# Editing a nanobody against a transcriptional regulator

The target is a transcriptional regulator, or one domain of it: MLKIDAIAFFGSKTKLANVAGVRLASVAAWGELVPEGRAMRLQEASGGELQYDPKVYDEYRKAKRAGRLNNENHH

The starting nanobody, numbered sequentially along its chain, is: QVQLVESGGGLVQPGGSLRLSCVASGFTSRFFSFHYMGWFRQAPGKEREGLSRISIGSSGDTSYSDSVKGRFTISRDNAKNTVYLQMNSLKPEDTAVYYCARGPLDSLDPSEWYYWGQGTQVTVSS

Structure prediction before any mutation:
């Protein structure tokens, strides 16, 4: 689940933070992906329009270990 | 991975025209229609300036900064994942590195844009 897609769906970083159960500062600190631990609640809140795919997170972790990405993905 | 690649920059005389292209790749999302593409520029010693943005979705809504309104036109070809900037009536003050960007919101604020190209140089000089 891309952070850019989640922001676009909910219409603001503040709305995304509220739905994800985090502070606005936490959203600002997220890397390219919504933290895996938040993805299922965002899928539900979006009526399934935003989707959690575990393979996306597996590929991201693999790429980060290989040094191809410089992102942090917390929360 | 997500990449944005600008092209079409160069040297042009005052009053001339130039067309920039930006090809987006690595966006595998069905959320493509929720995003915005935009053009920004940065002259040496200046802050990055938002010029134009376009909605990628069905609306195709556009907006322009006052500095380029009436001279520059943003357009898109979704089949090619490409956005264009047509620049007419170019002036020496349009000399800058031009950047393509992608973001989730309707904004000319660079901080709201999460994906950036490497830029293409435009030089307007006699």
């Amino acid at each position: 689940m891309l952070k850019i897609d989640a922001i676009a769906f909910f219409g603001s970083k503040t709305k995304l933070a509220n739905v994800a159960g985090v502070r606005l500062a936490s959203v600002a600190a997220w890397g390219e992906l919504v933290p895996e631990g938040r993805a299922m609640r965002l899928q539900e809140a979006s009526g399934g329009e935003l989707q959690y795919d575990p393979k996306v997170y597996d590929e991201y972790r693999k790429a980060k270990r290989a040094g191809r990405l410089n992102n942090e993905n917390h929360h | 991975q997500v990449q944005l690649v600008e092209s079409g920059g160069g040297l042009v005389q005052p009053g001339g025209s130039l067309r920039l292209s930006c090809v987006a790749s690595g966006f595998t999302s069905r959320f493509f229609s929720f995003h915005y593409m935009g053009w920004f520029r940065q002259a040496p010693g200046k802050e990055r300036e938002g010029l134009s943005r376009i909605s990628i979705g069905s609306s195709g809504d556009t907006s322009y900064s006052d500095s380029v309104k009436g001279r520059f036109t943003i357009s898109r070809d979704n089949a090619k994942n490409t956005v264009y900037l047509q620049m007419n009536s170019l002036k020496p003050e349009d000399t800058a590195v031009y950047y393509c960007a992608r973001g989730p919101l309707d904004s000319l604020d660079p901080s709201e844009w999460y994906y950036w190209g490497q830029g293409t140089q435009v030089t307007v000089s006699s």

All structures and binding changes here are computed rather than measured, and reflect how a prediction model judges each variant's interface.

## Contacts made by CDR3 and CDR1

The first design carries E112Q in the nanobody's CDR3 and is expected to be a weaker binder than the start. E112 forms a salt bridge with the target's K13, and with glutamine there the model cannot place the nanobody reliably. Glutamine is about the same size but neutral, so the missing negative charge is the likely cause. The start remains the working design.

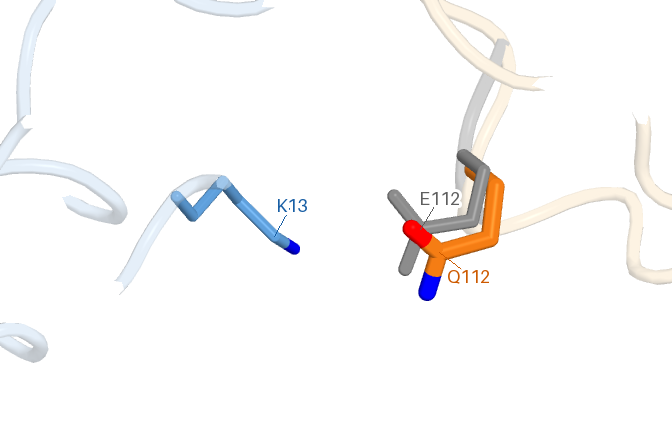
E112Q near target K13, with the variant laid onto the earlier pose, the old side chain gray, the new one orange and the target blue. In every panel, a dashed line is a polar contact in that particular model; the text goes by what most predictions agree on, which may be fewer bonds.

F31N, in CDR1, is also expected to give a weaker binder. The F31 ring rests against D5, E49 and L50 of the target, while the asparagine variant has no dependable binding mode. A small polar amide probably cannot replace a broad ring that covers both a leucine and the carbon portions of acidic side chains.

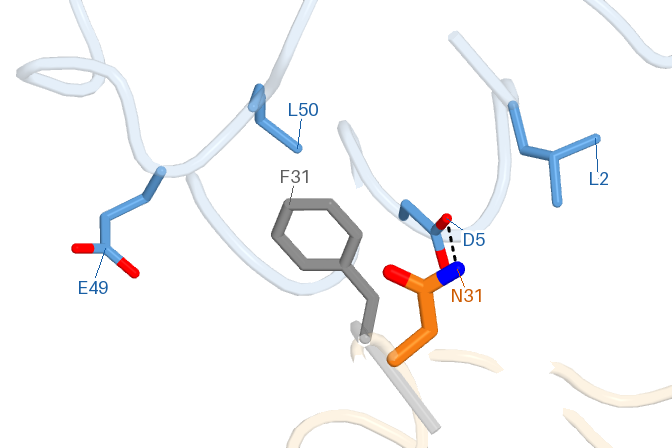
F31N among target residues L2, D5, E49 and L50.

With P104K in CDR3, the prediction is again a weaker binder. P104 sits against I4, I7 and A8, a nonpolar patch on a target helix, and the complex becomes uncertain when lysine takes its place. A long, charged side chain seems a poor match for this patch, and removing proline may also loosen the loop.

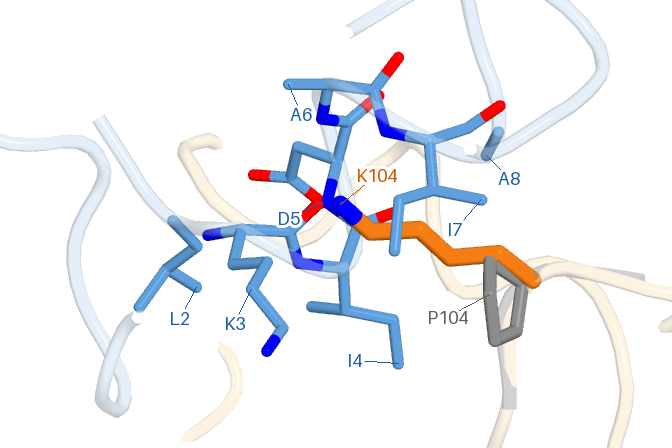
P104K superimposed on the earlier pose, beside the target stretch from L2 to A8.

## Position 114 and the target's lysines

The CDR3 edit Y114N yields a design expected to be a weaker binder. Y114 lies against the target's K3 and I7, whereas asparagine leaves the nanobody's placement in doubt. The shorter, neutral side chain presumably gives up that packing and offers little in return.

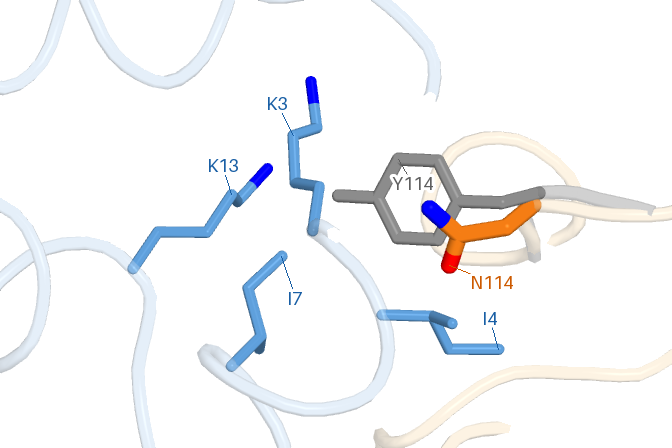
Y114N laid onto the earlier pose, with target K3, I4, I7 and K13.

At the same position, Y114E is expected to make a stronger binder. Glutamate keeps the packing against the target's K3 and I7 and adds salt bridges to K3 and K13. Nearby binder residues adjust: L105 gains contact with target G11, S111 gains a backbone hydrogen bond to K13, and E112 loses its salt bridge to that lysine. The contrast with asparagine suggests that the benefit comes from a negative charge able to reach both lysines, and that polarity alone is not enough. This becomes the working design.

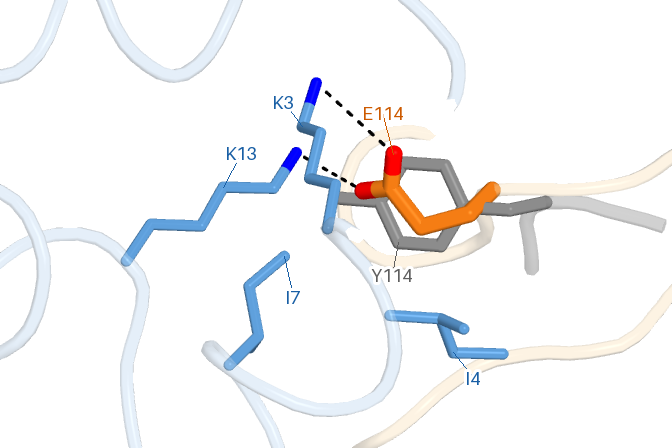
Y114E with the target's K3, I4, I7 and K13.

## The target's I4 to A8 helix face and E49 loop

Adding P104W in CDR3 gives what is expected to be a much weaker binder than the working design. Proline's fit against target I4, I7 and A8 gives way to a complex the model cannot settle. Tryptophan is hydrophobic but bulky, so this result and the lysine one together suggest that the site needs proline's compact shape, its backbone constraint, or both.

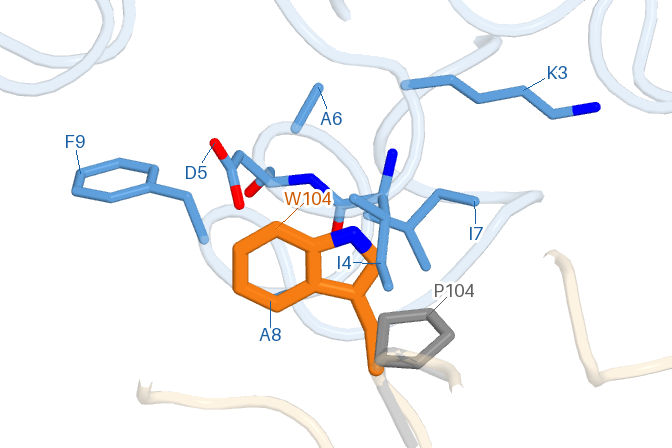
P104W overlaid on the earlier pose, alongside target residues K3 through F9.

In CDR1, R30N is expected to produce a far weaker binder. R30 donates a hydrogen bond to the backbone of E49 in a target loop, and no reliable arrangement emerges with asparagine. Asparagine can also donate hydrogen bonds, but it may be too short here, and it lacks a positive charge to complement the acidic E49.

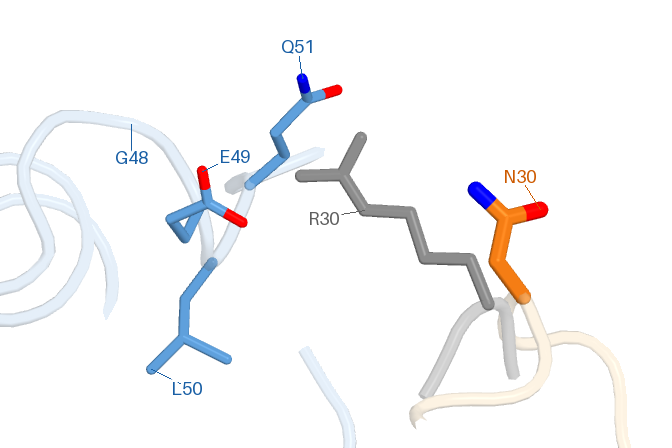
R30N next to target G48, E49, L50 and Q51.

A much weaker binder is also expected from the neighboring edit, F31D. Phenylalanine covers the target's D5, E49 and L50, while the aspartate variant cannot be positioned with confidence. Like asparagine, aspartate removes the ring, and it also brings a negative charge close to acidic target residues that probably repel it.

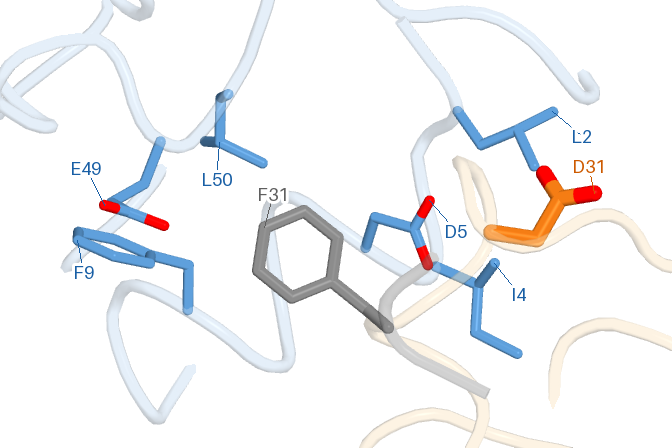
F31D laid onto the earlier pose, with target residues including D5, F9, E49 and L50.

Trimming CDR3 with L105A is expected to leave a far weaker binder. In the working design L105 contacts I7 on the target helix and G11 in the loop after it; with alanine, the binding mode is unresolved. Glycine has no side chain, so a leucine can lie close against the backbone there, and alanine's methyl group is probably too small to fill that space.

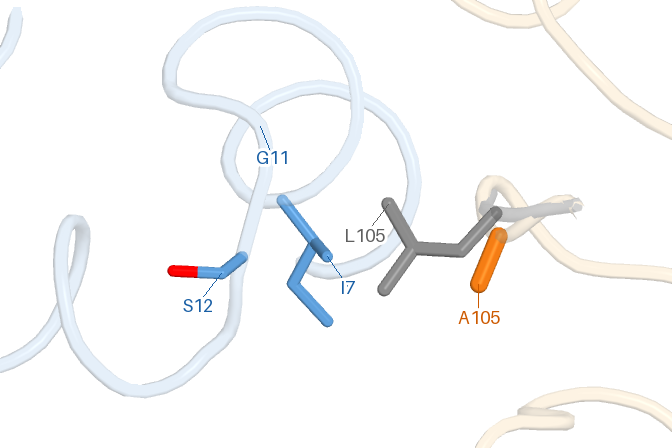
L105A superimposed on the earlier pose, near target I7, G11 and S12.

## The rim around target A8, F9 and K13

The design with F34R in CDR1 is expected to be a stronger binder. F34 only grazes the target's A8, and arginine makes similarly light contact with A8 and F9. So small a change does not explain the gain, although a flexible, charged residue may suit the edge of an interface better than a hydrophobic ring. F34R joins Y114E in the working design.

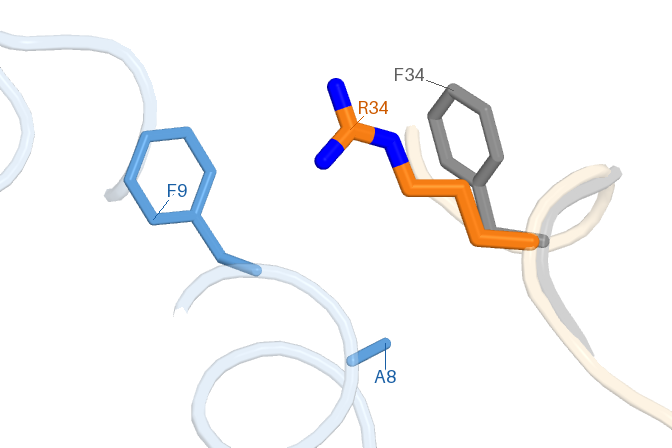
F34R beside the target's A8 and F9.

Editing that position again, R34I is expected to give a weaker binder than the new working design. Isoleucine settles against target A8, where arginine only brushes A8 and F9. Firmer local packing therefore need not improve the whole interface. Arginine is preferred over both hydrophobic residues tried here, perhaps for its polarity, and it stays.

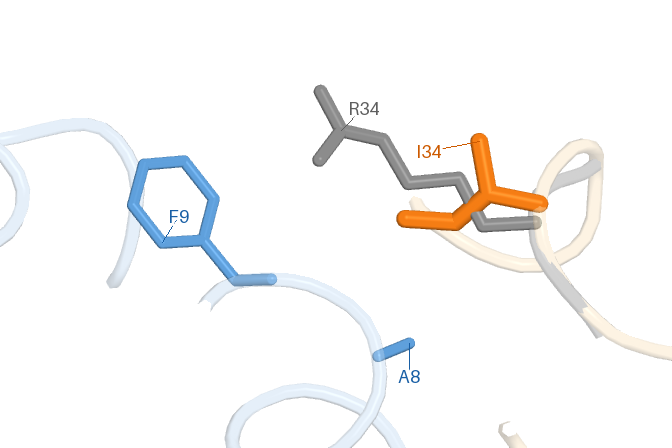
R34I with target residues A8 and F9.

Back in CDR3, E112Y is expected to make a much weaker binder. E112 now has only a glancing contact with the target's K13, yet tyrosine leaves the whole complex uncertain. That contact alone does not account for so large a loss. Since glutamine is also unfavorable, negative charge near the target's lysines may matter even without a salt bridge, and the ring may add crowding.

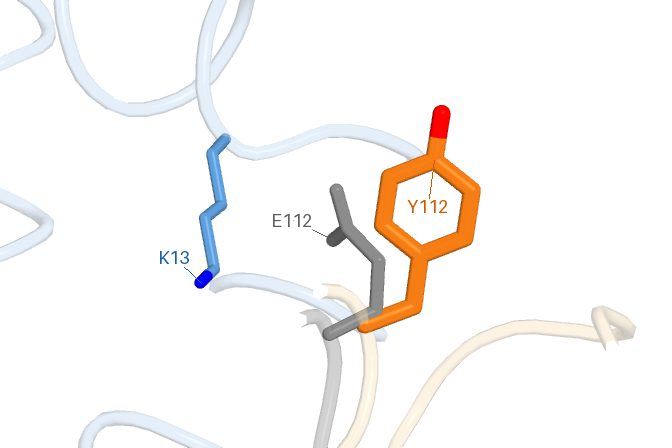
E112Y near K13 of the target.

One residue earlier, S111I is expected to leave binding about the same. Serine and isoleucine both make a backbone hydrogen bond to the target's K13. A bond made through the main chain can survive a change of side chain, which likely explains the tolerance. The working design keeps S111.

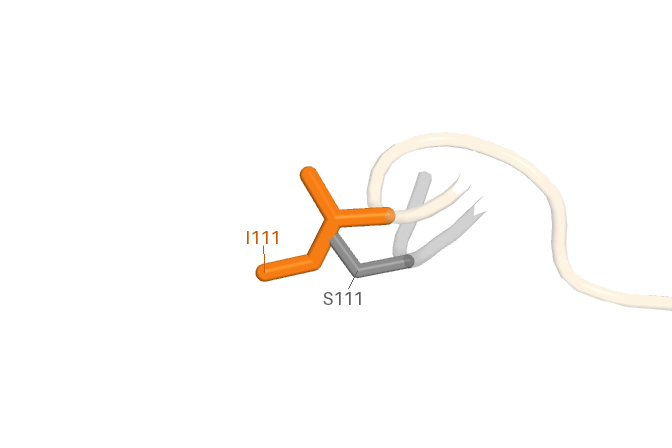
S111I, with no target residue close enough to be drawn.

## Along CDR1 and CDR2

A weaker binder is expected when CDR1 carries S29H. The S29 hydroxyl forms a hydrogen bond with D5 on the target helix, while histidine makes no lasting contact with the target. Histidine is capable of hydrogen bonding too, but its larger ring probably cannot adopt the geometry that serine finds here.

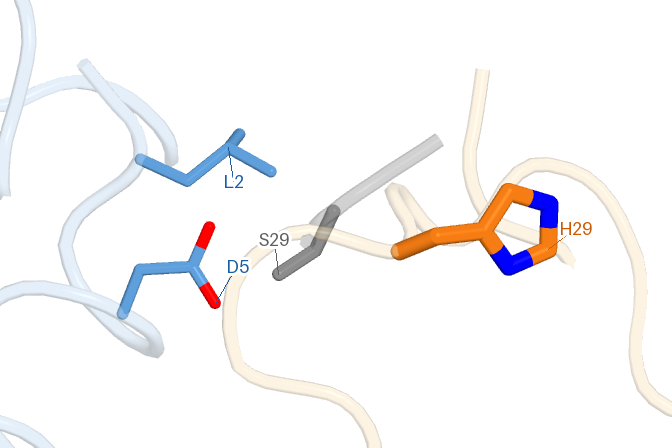
S29H beside target L2 and D5.

S29Y, at the same site, is likewise expected to be a weaker binder. Tyrosine exchanges the hydrogen bond to target D5 for packing against L2 and V56. Meanwhile the binder's F31 loses its hold on target F9, E49 and L50, all of which it contacts in the working design. The large ring appears to gain its own contacts at the expense of more useful ones nearby.

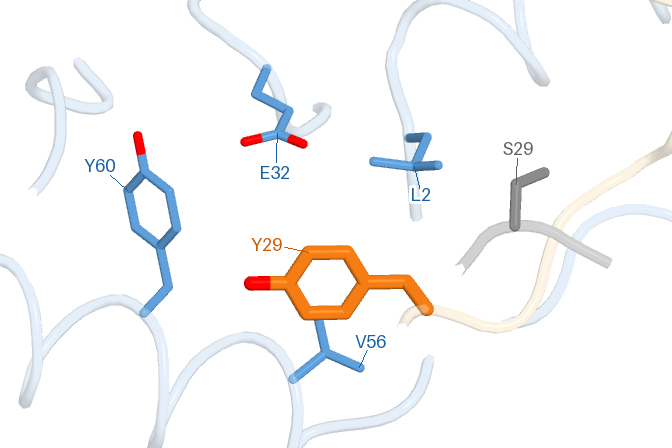
S29Y with the old binder laid onto the new pose, showing target L2, E32, V56 and Y60.

In CDR2, D61T gives a design expected to be neither a stronger nor a weaker binder. Neither aspartate nor threonine engages the target consistently, so the change in charge and shape probably falls outside the binding surface. The edit is not carried forward.

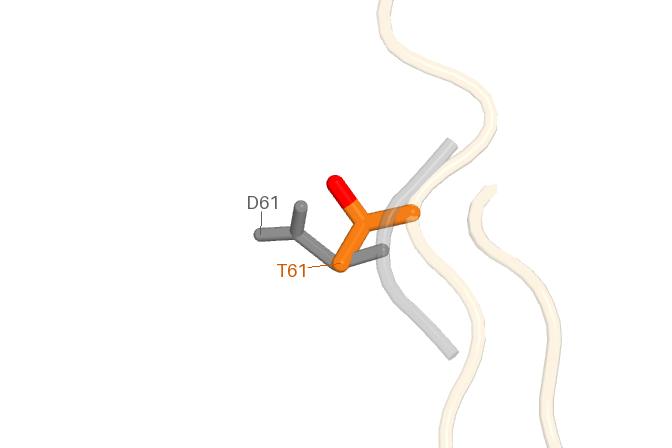
D61T, with no target residue near enough to appear.

The CDR1 edit R30K is expected to bind about as well as the working design. By now R30 makes a salt bridge with the target's E49 as well as the hydrogen bond to its backbone. Lysine only skims target D5 and Q51, and the binder's F31 loses contact with F9, so the contacts alone would suggest a loss. Set against R30N, the result hints that a long, positive side chain matters more than the exact bonds it makes. R30 is retained.

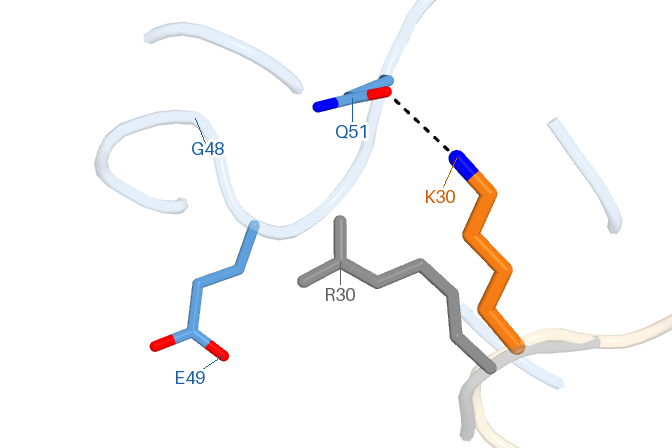
R30K near the target's G48, E49 and Q51.

With H35N, also in CDR1, the nanobody is expected to be a far weaker binder. H35 both leans on target I4 and hydrogen bonds to D5, and the model finds no convincing placement for the asparagine variant. An amide can mimic some of histidine's hydrogen bonding, but it probably lacks the reach and flat surface to do both jobs.

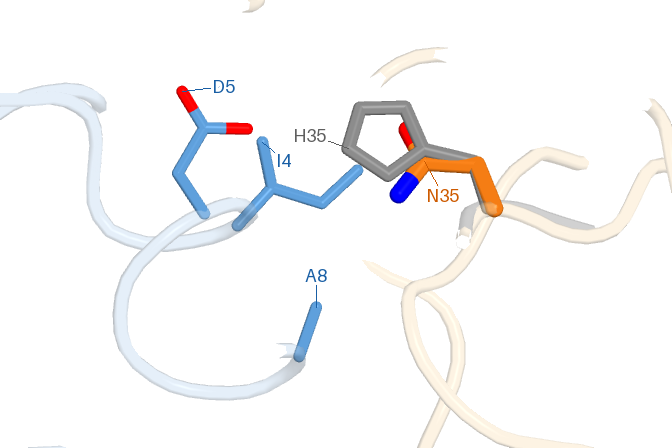
H35N with target I4, D5 and A8.

Elsewhere in CDR1, F32A is expected to yield a stronger binder. Neither phenylalanine nor alanine holds a stable contact with the target, so direct contacts do not explain the improvement. Removing the bulky ring might help the loop present its neighbors R30 and F31, though this is conjecture. F32A enters the working design.

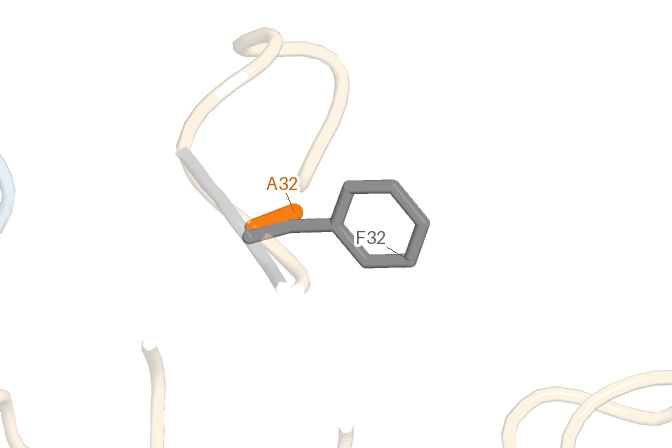
F32A, with no target residue within drawing range.

## The interface as a whole

The best design combines F32A, F34R and Y114E and is expected to be a much stronger binder than the start, with a confidently modelled interface.

Its sequence is: QVQLVESGGGLVQPGGSLRLSCVASGFTSRFASRHYMGWFRQAPGKEREGLSRISIGSSGDTSYSDSVKGRFTISRDNAKNTVYLQMNSLKPEDTAVYYCARGPLDSLDPSEWEYWGQGTQVTVSS

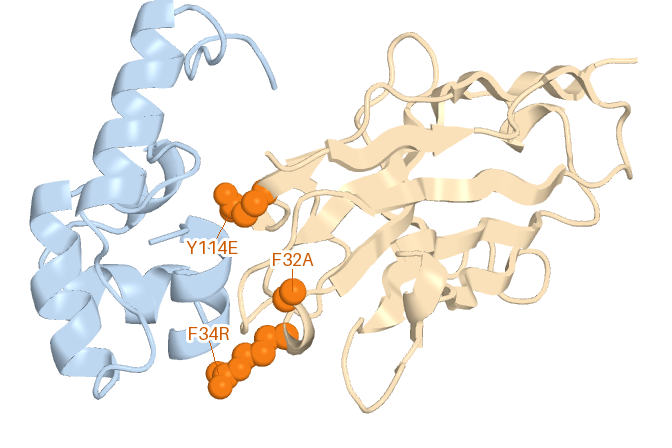
The final complex, with the target pale blue, the binder pale orange and the side chains that differ from the start as orange spheres.

The predictions favor a binder that covers the target's I4, I7 and A8 with closely fitting side chains. In CDR3, that means a compact proline at 104 and a leucine at 105 that reaches from target I7 to G11 and S12. Y115, which no design alters, rests on target I4 and E32 and hydrogen bonds to the latter. Near the target's K3 and K13, negative charge is preferred: E114 bridges both lysines, and glutamate remains the best residue tried at 112. Position 111 contributes through its backbone and accepts serine or isoleucine.

In CDR1, the predictions favor a small serine at 29 and a histidine at 35 to hydrogen bond with target D5, a long positive residue at 30 near E49, and a phenylalanine at 31 against D5, F9, E49 and L50. At the margins, arginine at 34 and alanine at 32 are preferred for reasons the contacts leave open.

The edits to avoid, by these predictions, are those that put large side chains at 29 or 104, shrink 30, 31, 35 or 105, remove the charge at 112, or place a short neutral amide at 114. An acidic residue is favored beside this target's lysines and disfavored beside its D5 and E49, and a new contact is worth judging by what it does to the rest of the interface.